# Side-chain replacements in a minibinder against bacterial glutathione peroxidase

The target was a bacterial glutathione peroxidase.

Target sequence: MTQLADFTLPLLDGTPQPFAAYAGRPVLIVNTASKCGLTPQYEGLEALYRRYRDQGLVVLGFPCNQFMGQEPGTAEEIAEFCSLTYDVSFPLFAKLEVNGSGESPLYTWLKSEHPGDIEWNFAKFLIGRDGQVAARFAPDVLPADLVPEVEKQL

Starting binder sequence: RRITAEELFERFLEELTPEQRERYEPIFERLFRRYERIAERLPPGSKRRRRALFRLYLRFYNENPDLYSEEDFFDAPNLLFQRLDRYYRQ

All structures and outcomes here were predicted by computer, and none was verified in the laboratory.

## 1. Y68→A

Binder Y68 sat in a loop, resting against target M68 and G69. With alanine there, the variant was a far better predicted binder and became the parent sequence.

A68 still touched target M68 but no longer G69, and binder F81 gained a contact with target G37. The bulky ring may have kept the binder from settling against the target, a reminder that a contact is not necessarily a benefit.

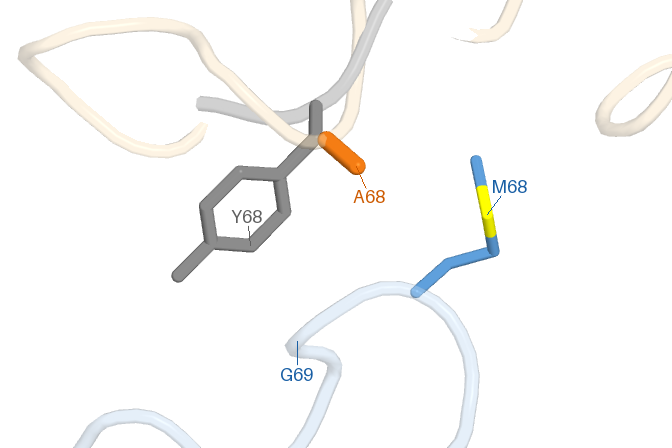
Binder Y68→A beside target M68 and G69, with the old side chain gray, the new one orange and target residues blue. Each close-up shows one of several predicted models, with close polar atoms joined by dashes; some don't hold up in repeat predictions, and the text doesn't count them.

## 2. Y61→A

In binder helix 3, Y61 lay against target M68 and W120 and hydrogen-bonded to Q70. Its replacement caused a large predicted loss and was discarded.

A61 still reached M68 and W120 but could not form the hydrogen bond. Binder Y57, a turn away, also lost its hold on target C36 and G37. The ring at 61 probably helped position this neighbor.

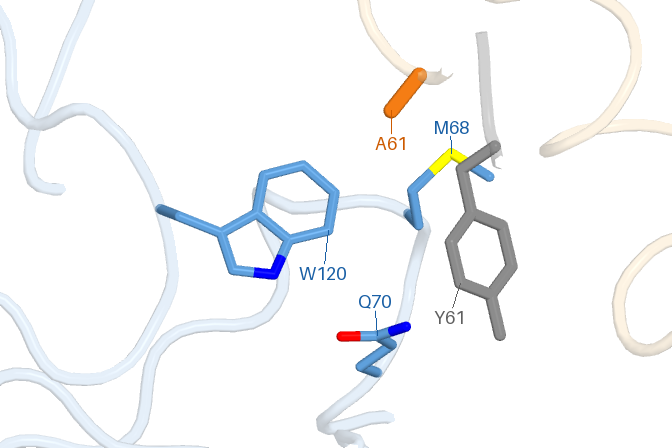
Binder Y61→A with target M68, Q70 and W120.

## 3. F74→L

Binder F74, in helix 4, had no lasting target contact in the parent sequence. The leucine variant underperformed in silico and was dropped.

L74 touched target K35, but binder F73 came away from K35 and Q70, and binder N78 lost its hydrogen bond to Q70. The aromatic ring may have been holding nearby side chains in place.

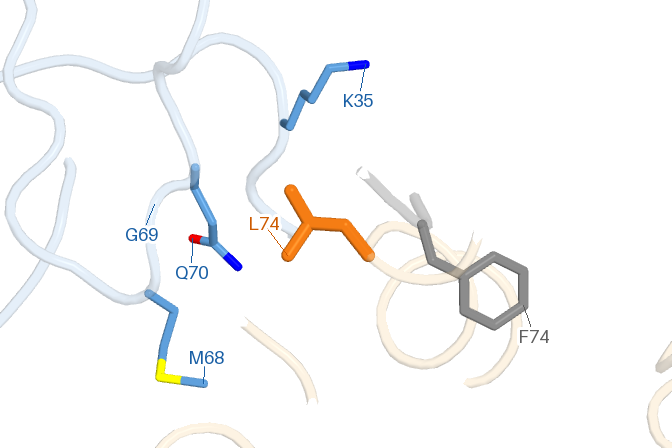
Binder F74→L near target K35, M68, G69 and Q70.

## 4. L58→K/N62→F/E70→D

Binder L58, in helix 3, leaned on target W120, while N62 in that helix and E70 in a loop made no consistent contact. Together the replacements were predicted to be harmless but no help, so the parent sequence stayed.

K58 kept the W120 contact and formed a salt bridge with target E119, F62 met target M68 and W120, and D70 remained unengaged. Meanwhile binder Y61 left W120, and binder F73 left target K35 and Q70. Gains and losses may have cancelled.

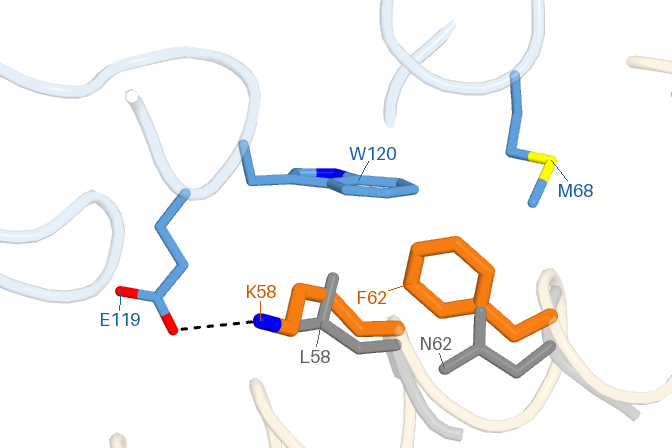
Binder L58→K/N62→F with target M68, E119 and W120.

## 5. L67→Y

The binder's loop residue L67 did not regularly touch the target. Tyrosine there was predicted to be very harmful and was not kept.

Y67 found no partner either, yet contacts vanished elsewhere: binder Y57 with target C36, binder F73 with target Q70, and binder N78 with the target K35 backbone. The larger side chain may have reshaped the loop and displaced the adjoining helices.

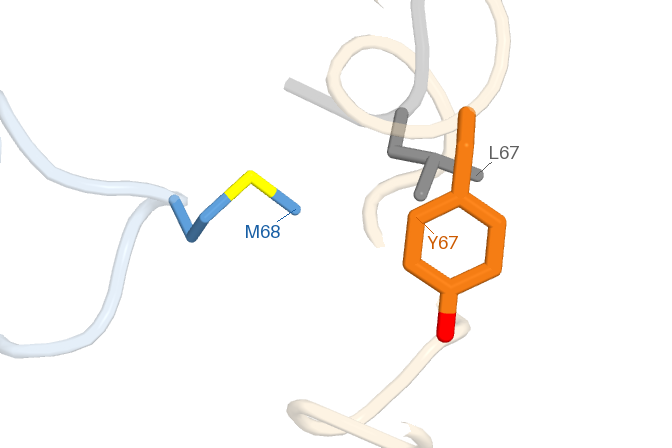
Binder L67→Y near target M68, with the old binder superimposed on the new pose.

## 6. L53→F/N62→E/S69→G

None of these binder residues, L53 and N62 in helix 3 and S69 in a loop, had a persistent target contact. The variant outperformed the parent sequence in silico and took its place.

The new side chains did not engage the target either, although binder F81 now reached target L38. The effect was presumably indirect, and no single replacement could be credited.

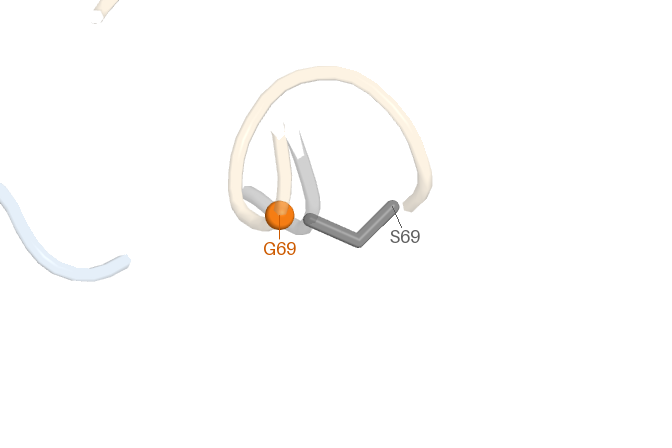
Binder S69→G, with no target residue near enough to be drawn.

## 7. F54→M/Y57→H/L58→F/Y61→F

All of these binder residues in helix 3 touched target W120. F54 also met target L38, E119, P139 and D140, and Y61 met M68. Y57 lay on target C36 and G37 and hydrogen-bonded to Q70 and the G37 backbone. The combination was a much poorer predicted binder and was rejected.

No reliable binding arrangement emerged. Remodelling so much of the face around W120 probably spoiled the fit, though the blame could not be apportioned.

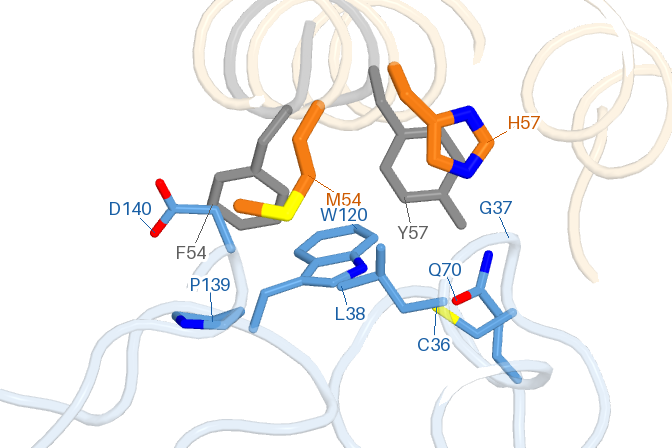
Binder F54→M/Y57→H with target C36, G37, L38, Q70, W120, P139 and D140.

## 8. R51→F/F54→K/N78→L

Binder R51, in helix 3, formed salt bridges with target E119 and D140, beside F54 on the patch around L38, W120 and P139. Binder N78, in helix 4, hydrogen-bonded to target Q70 and the backbone of K35 and G37. A large predicted loss followed, and the parent sequence was retained.

The binder could not be placed with confidence. The replacements put nonpolar groups where polar partners waited and a charge on a largely nonpolar patch, and any of these mismatches might have sufficed.

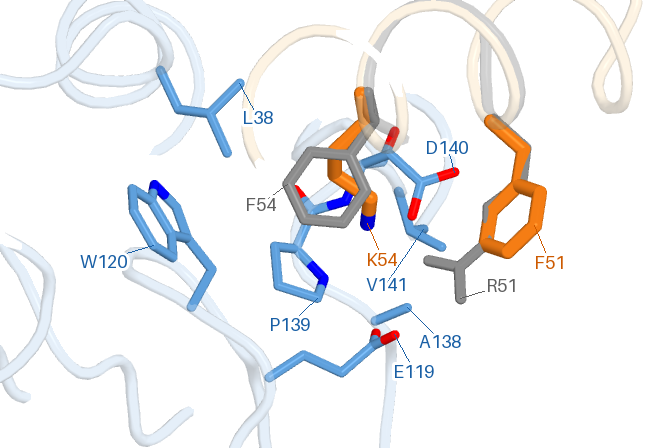
Binder R51→F/F54→K near target L38, E119, W120, P139 and D140, with the variant superimposed on the earlier pose.

## 9. N78→V

Here binder N78 changed alone. Besides making its hydrogen bonds, it had nestled against target C36 and G37. Valine was predicted to be harmful and was not carried forward.

V78 touched target K35 and C36, and binder Y61 regained a hydrogen bond to target Q70. Valine has no polar side-chain atoms, however, so the exposed backbone of this target loop was probably left less well satisfied.

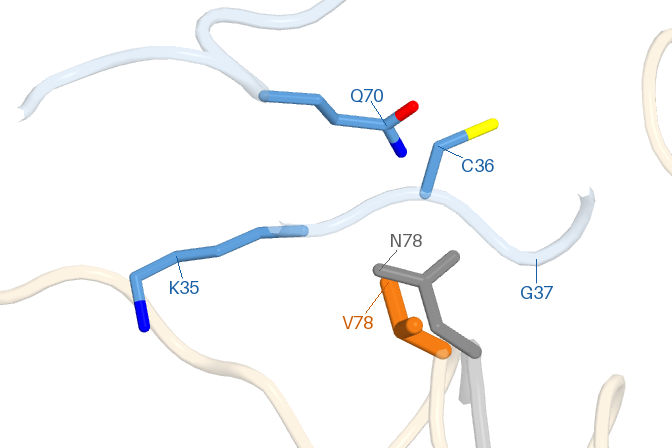
Binder N78→V with target K35, C36, G37 and Q70.

## 10. F54→Y

Binder F54 contacted target L38, E119, W120, P139 and D140. Tyrosine added only a hydroxyl, yet the variant badly underperformed in silico and was set aside.

Its position on the target became uncertain, so its contacts could not explain the result. Plausibly the site had neither room nor a partner for the hydroxyl, and burying an unpaired polar group is costly.

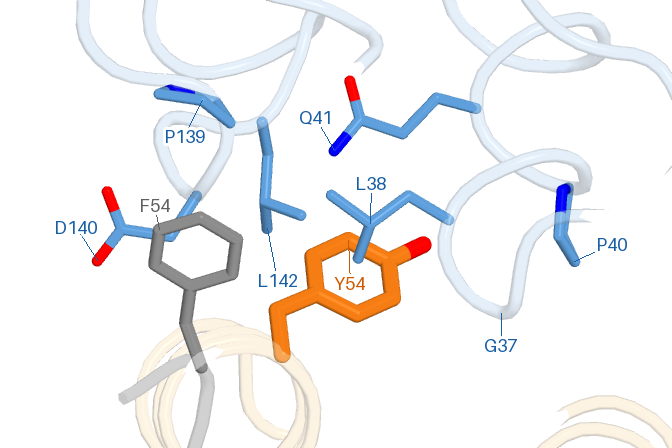
Binder F54→Y among target G37, L38, P40, P139, D140 and L142.

## 11. R51→D

The positive charge of binder R51 paired with target E119 and D140. Reversing it gave a far poorer predicted binder, which was discarded.

The salt bridges disappeared, and D51 sat close to the equally negative target D140. Attraction had most likely turned into repulsion.

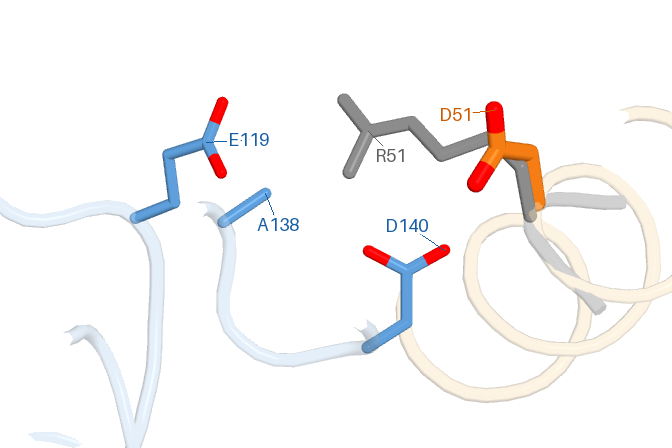
Binder R51→D with target E119, A138 and D140.

## 12. Y57→F

Binder Y57 touched target C36, G37 and W120 and hydrogen-bonded to Q70 and the G37 backbone. Removing its hydroxyl brought a large predicted loss, so tyrosine stayed.

F57 retained only the W120 contact. The hydroxyl had apparently anchored the ring against the target loop. Thus the same group that was unwelcome at binder position 54 was needed a turn further along.

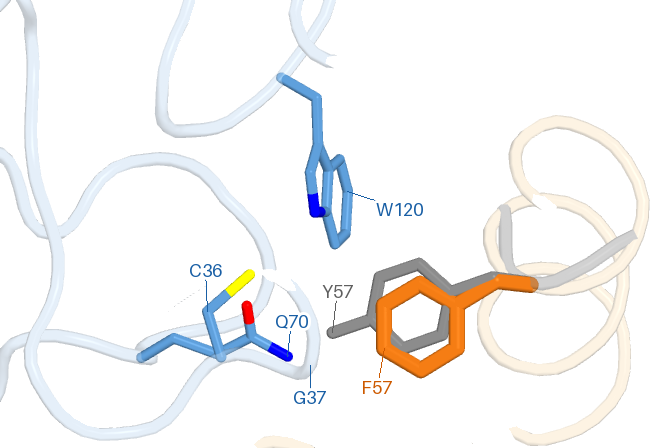
Binder Y57→F with target C36, G37, Q70 and W120.

## 13. L42→Y/A68→Y/Q82→M

In the binder's loops, L42 had no regular target contact and A68 touched target M68. Binder Q82, in helix 4, rested on target G37 and P40 and hydrogen-bonded to the C36 backbone. The set was predicted to be very harmful and was dropped.

M82 kept the packing but not the hydrogen bond, neither tyrosine engaged the target, and binder F73 lost target Q70. Restoring Y68 undid the first variant's helpful replacement and may have contributed, so the cost of M82 alone remained unknown.

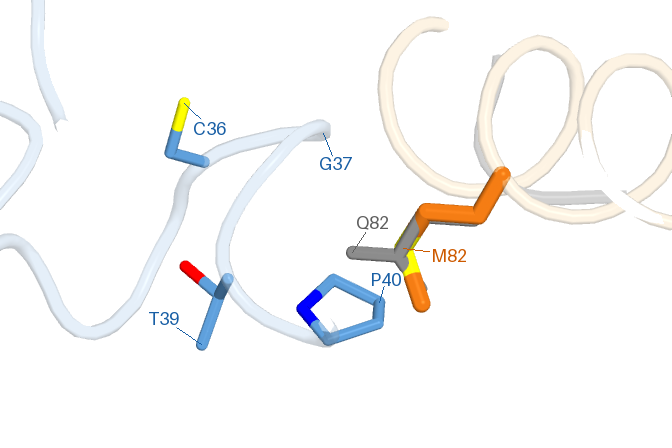
Binder Q82→M with target C36, G37, T39 and P40.

## 14. I3→E/R49→Q/L58→K/P65→E

Binder I3, in a loop, and R49, in helix 3, had no stable target contacts. Binder L58 touched target W120, and the loop residue P65 only grazed target M68. This variant delivered a predicted gain and became the parent sequence.

K58 lay along target E119 and W120, E65 still just brushed M68, and E3 and Q49 stayed unengaged. Binder F74 took over target K35 and Q70 from F73 and also reached G69, while binder A68 left M68. Lysine's long chain and charged tip may suit a tryptophan beside an acid. However, no salt bridge appeared here, and K58 had brought no net gain in variant 4, so it could not be singled out.

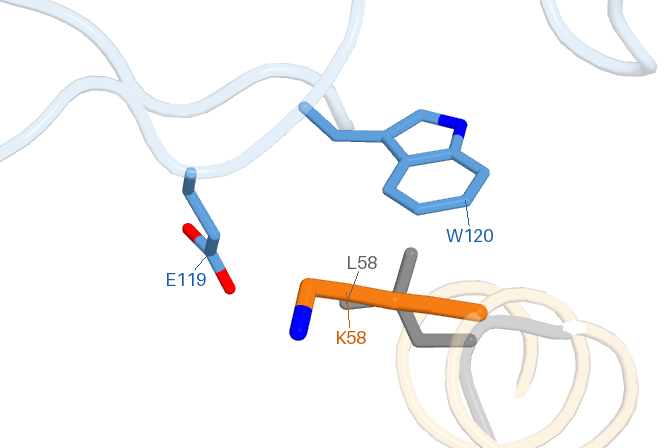
Binder L58→K with target E119 and W120.

## 15. E36→R/F54→M/N78→V/Q82→E

Binder E36, in helix 2, lacked a steady target partner, whereas F54 covered the patch around target W120. Binder N78 and Q82 hydrogen-bonded to the backbone of target K35 through G37. The variant fell far below the parent sequence in silico and was rejected.

The model found no dependable placement. V78 had already been unfavorable alone, and disturbing helices 3 and 4 together probably compounded the damage.

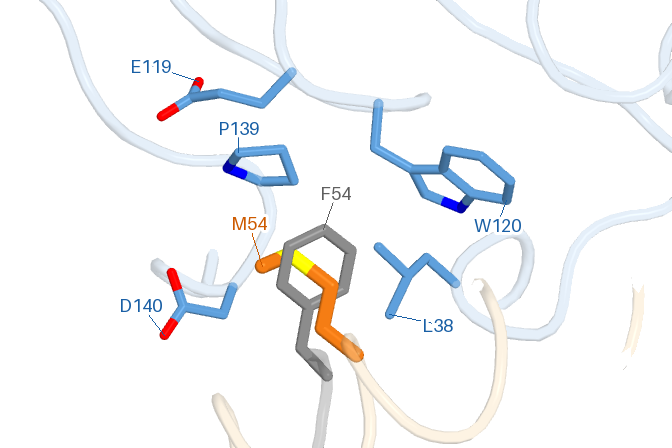
Binder F54→M with target L38, E119, W120, P139 and D140.

## The resulting design

Variant 14 was the best overall, a far better predicted binder than the start, with a confidently modelled interface. It carried I3→E/R49→Q/L53→F/L58→K/N62→E/P65→E/Y68→A/S69→G.

Final binder sequence: RRETAEELFERFLEELTPEQRERYEPIFERLFRRYERIAERLPPGSKRQRRAFFRLYKRFYEENEDLAGEEDFFDAPNLLFQRLDRYYRQ

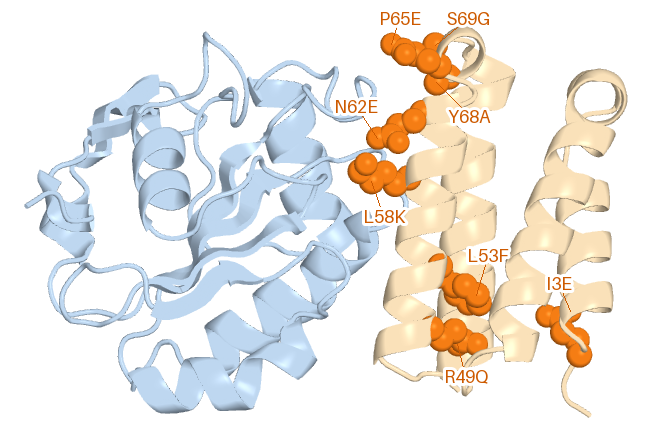
The final complex, with the target pale blue, the binder pale orange and side chains that differ from the start as orange spheres.

## What the predictions favored

On binder helix 3, the predictions favored a positive charge at 51 for target E119 and D140, phenylalanine at 54 against target L38, W120 and P139, and tyrosine at 57 to hydrogen-bond with target G37 and Q70. Tyrosine beat alanine at 61, near target M68, and position 58 accepted leucine or lysine beside W120. Binder R50 paired with target D145 but was never varied.

On helix 4, they favored phenylalanine over leucine at 74 and an amide at 78 for the target backbone around G37. Binder Q82 bonded to that same backbone, though it was never replaced alone. In the binder's loop, small alanine was preferred at 68.

The choices to avoid were an acid at 51, a hydroxyl at 54, loss of the hydroxyl at 57, a nonpolar side chain at 78, and tyrosine at 67 or 68.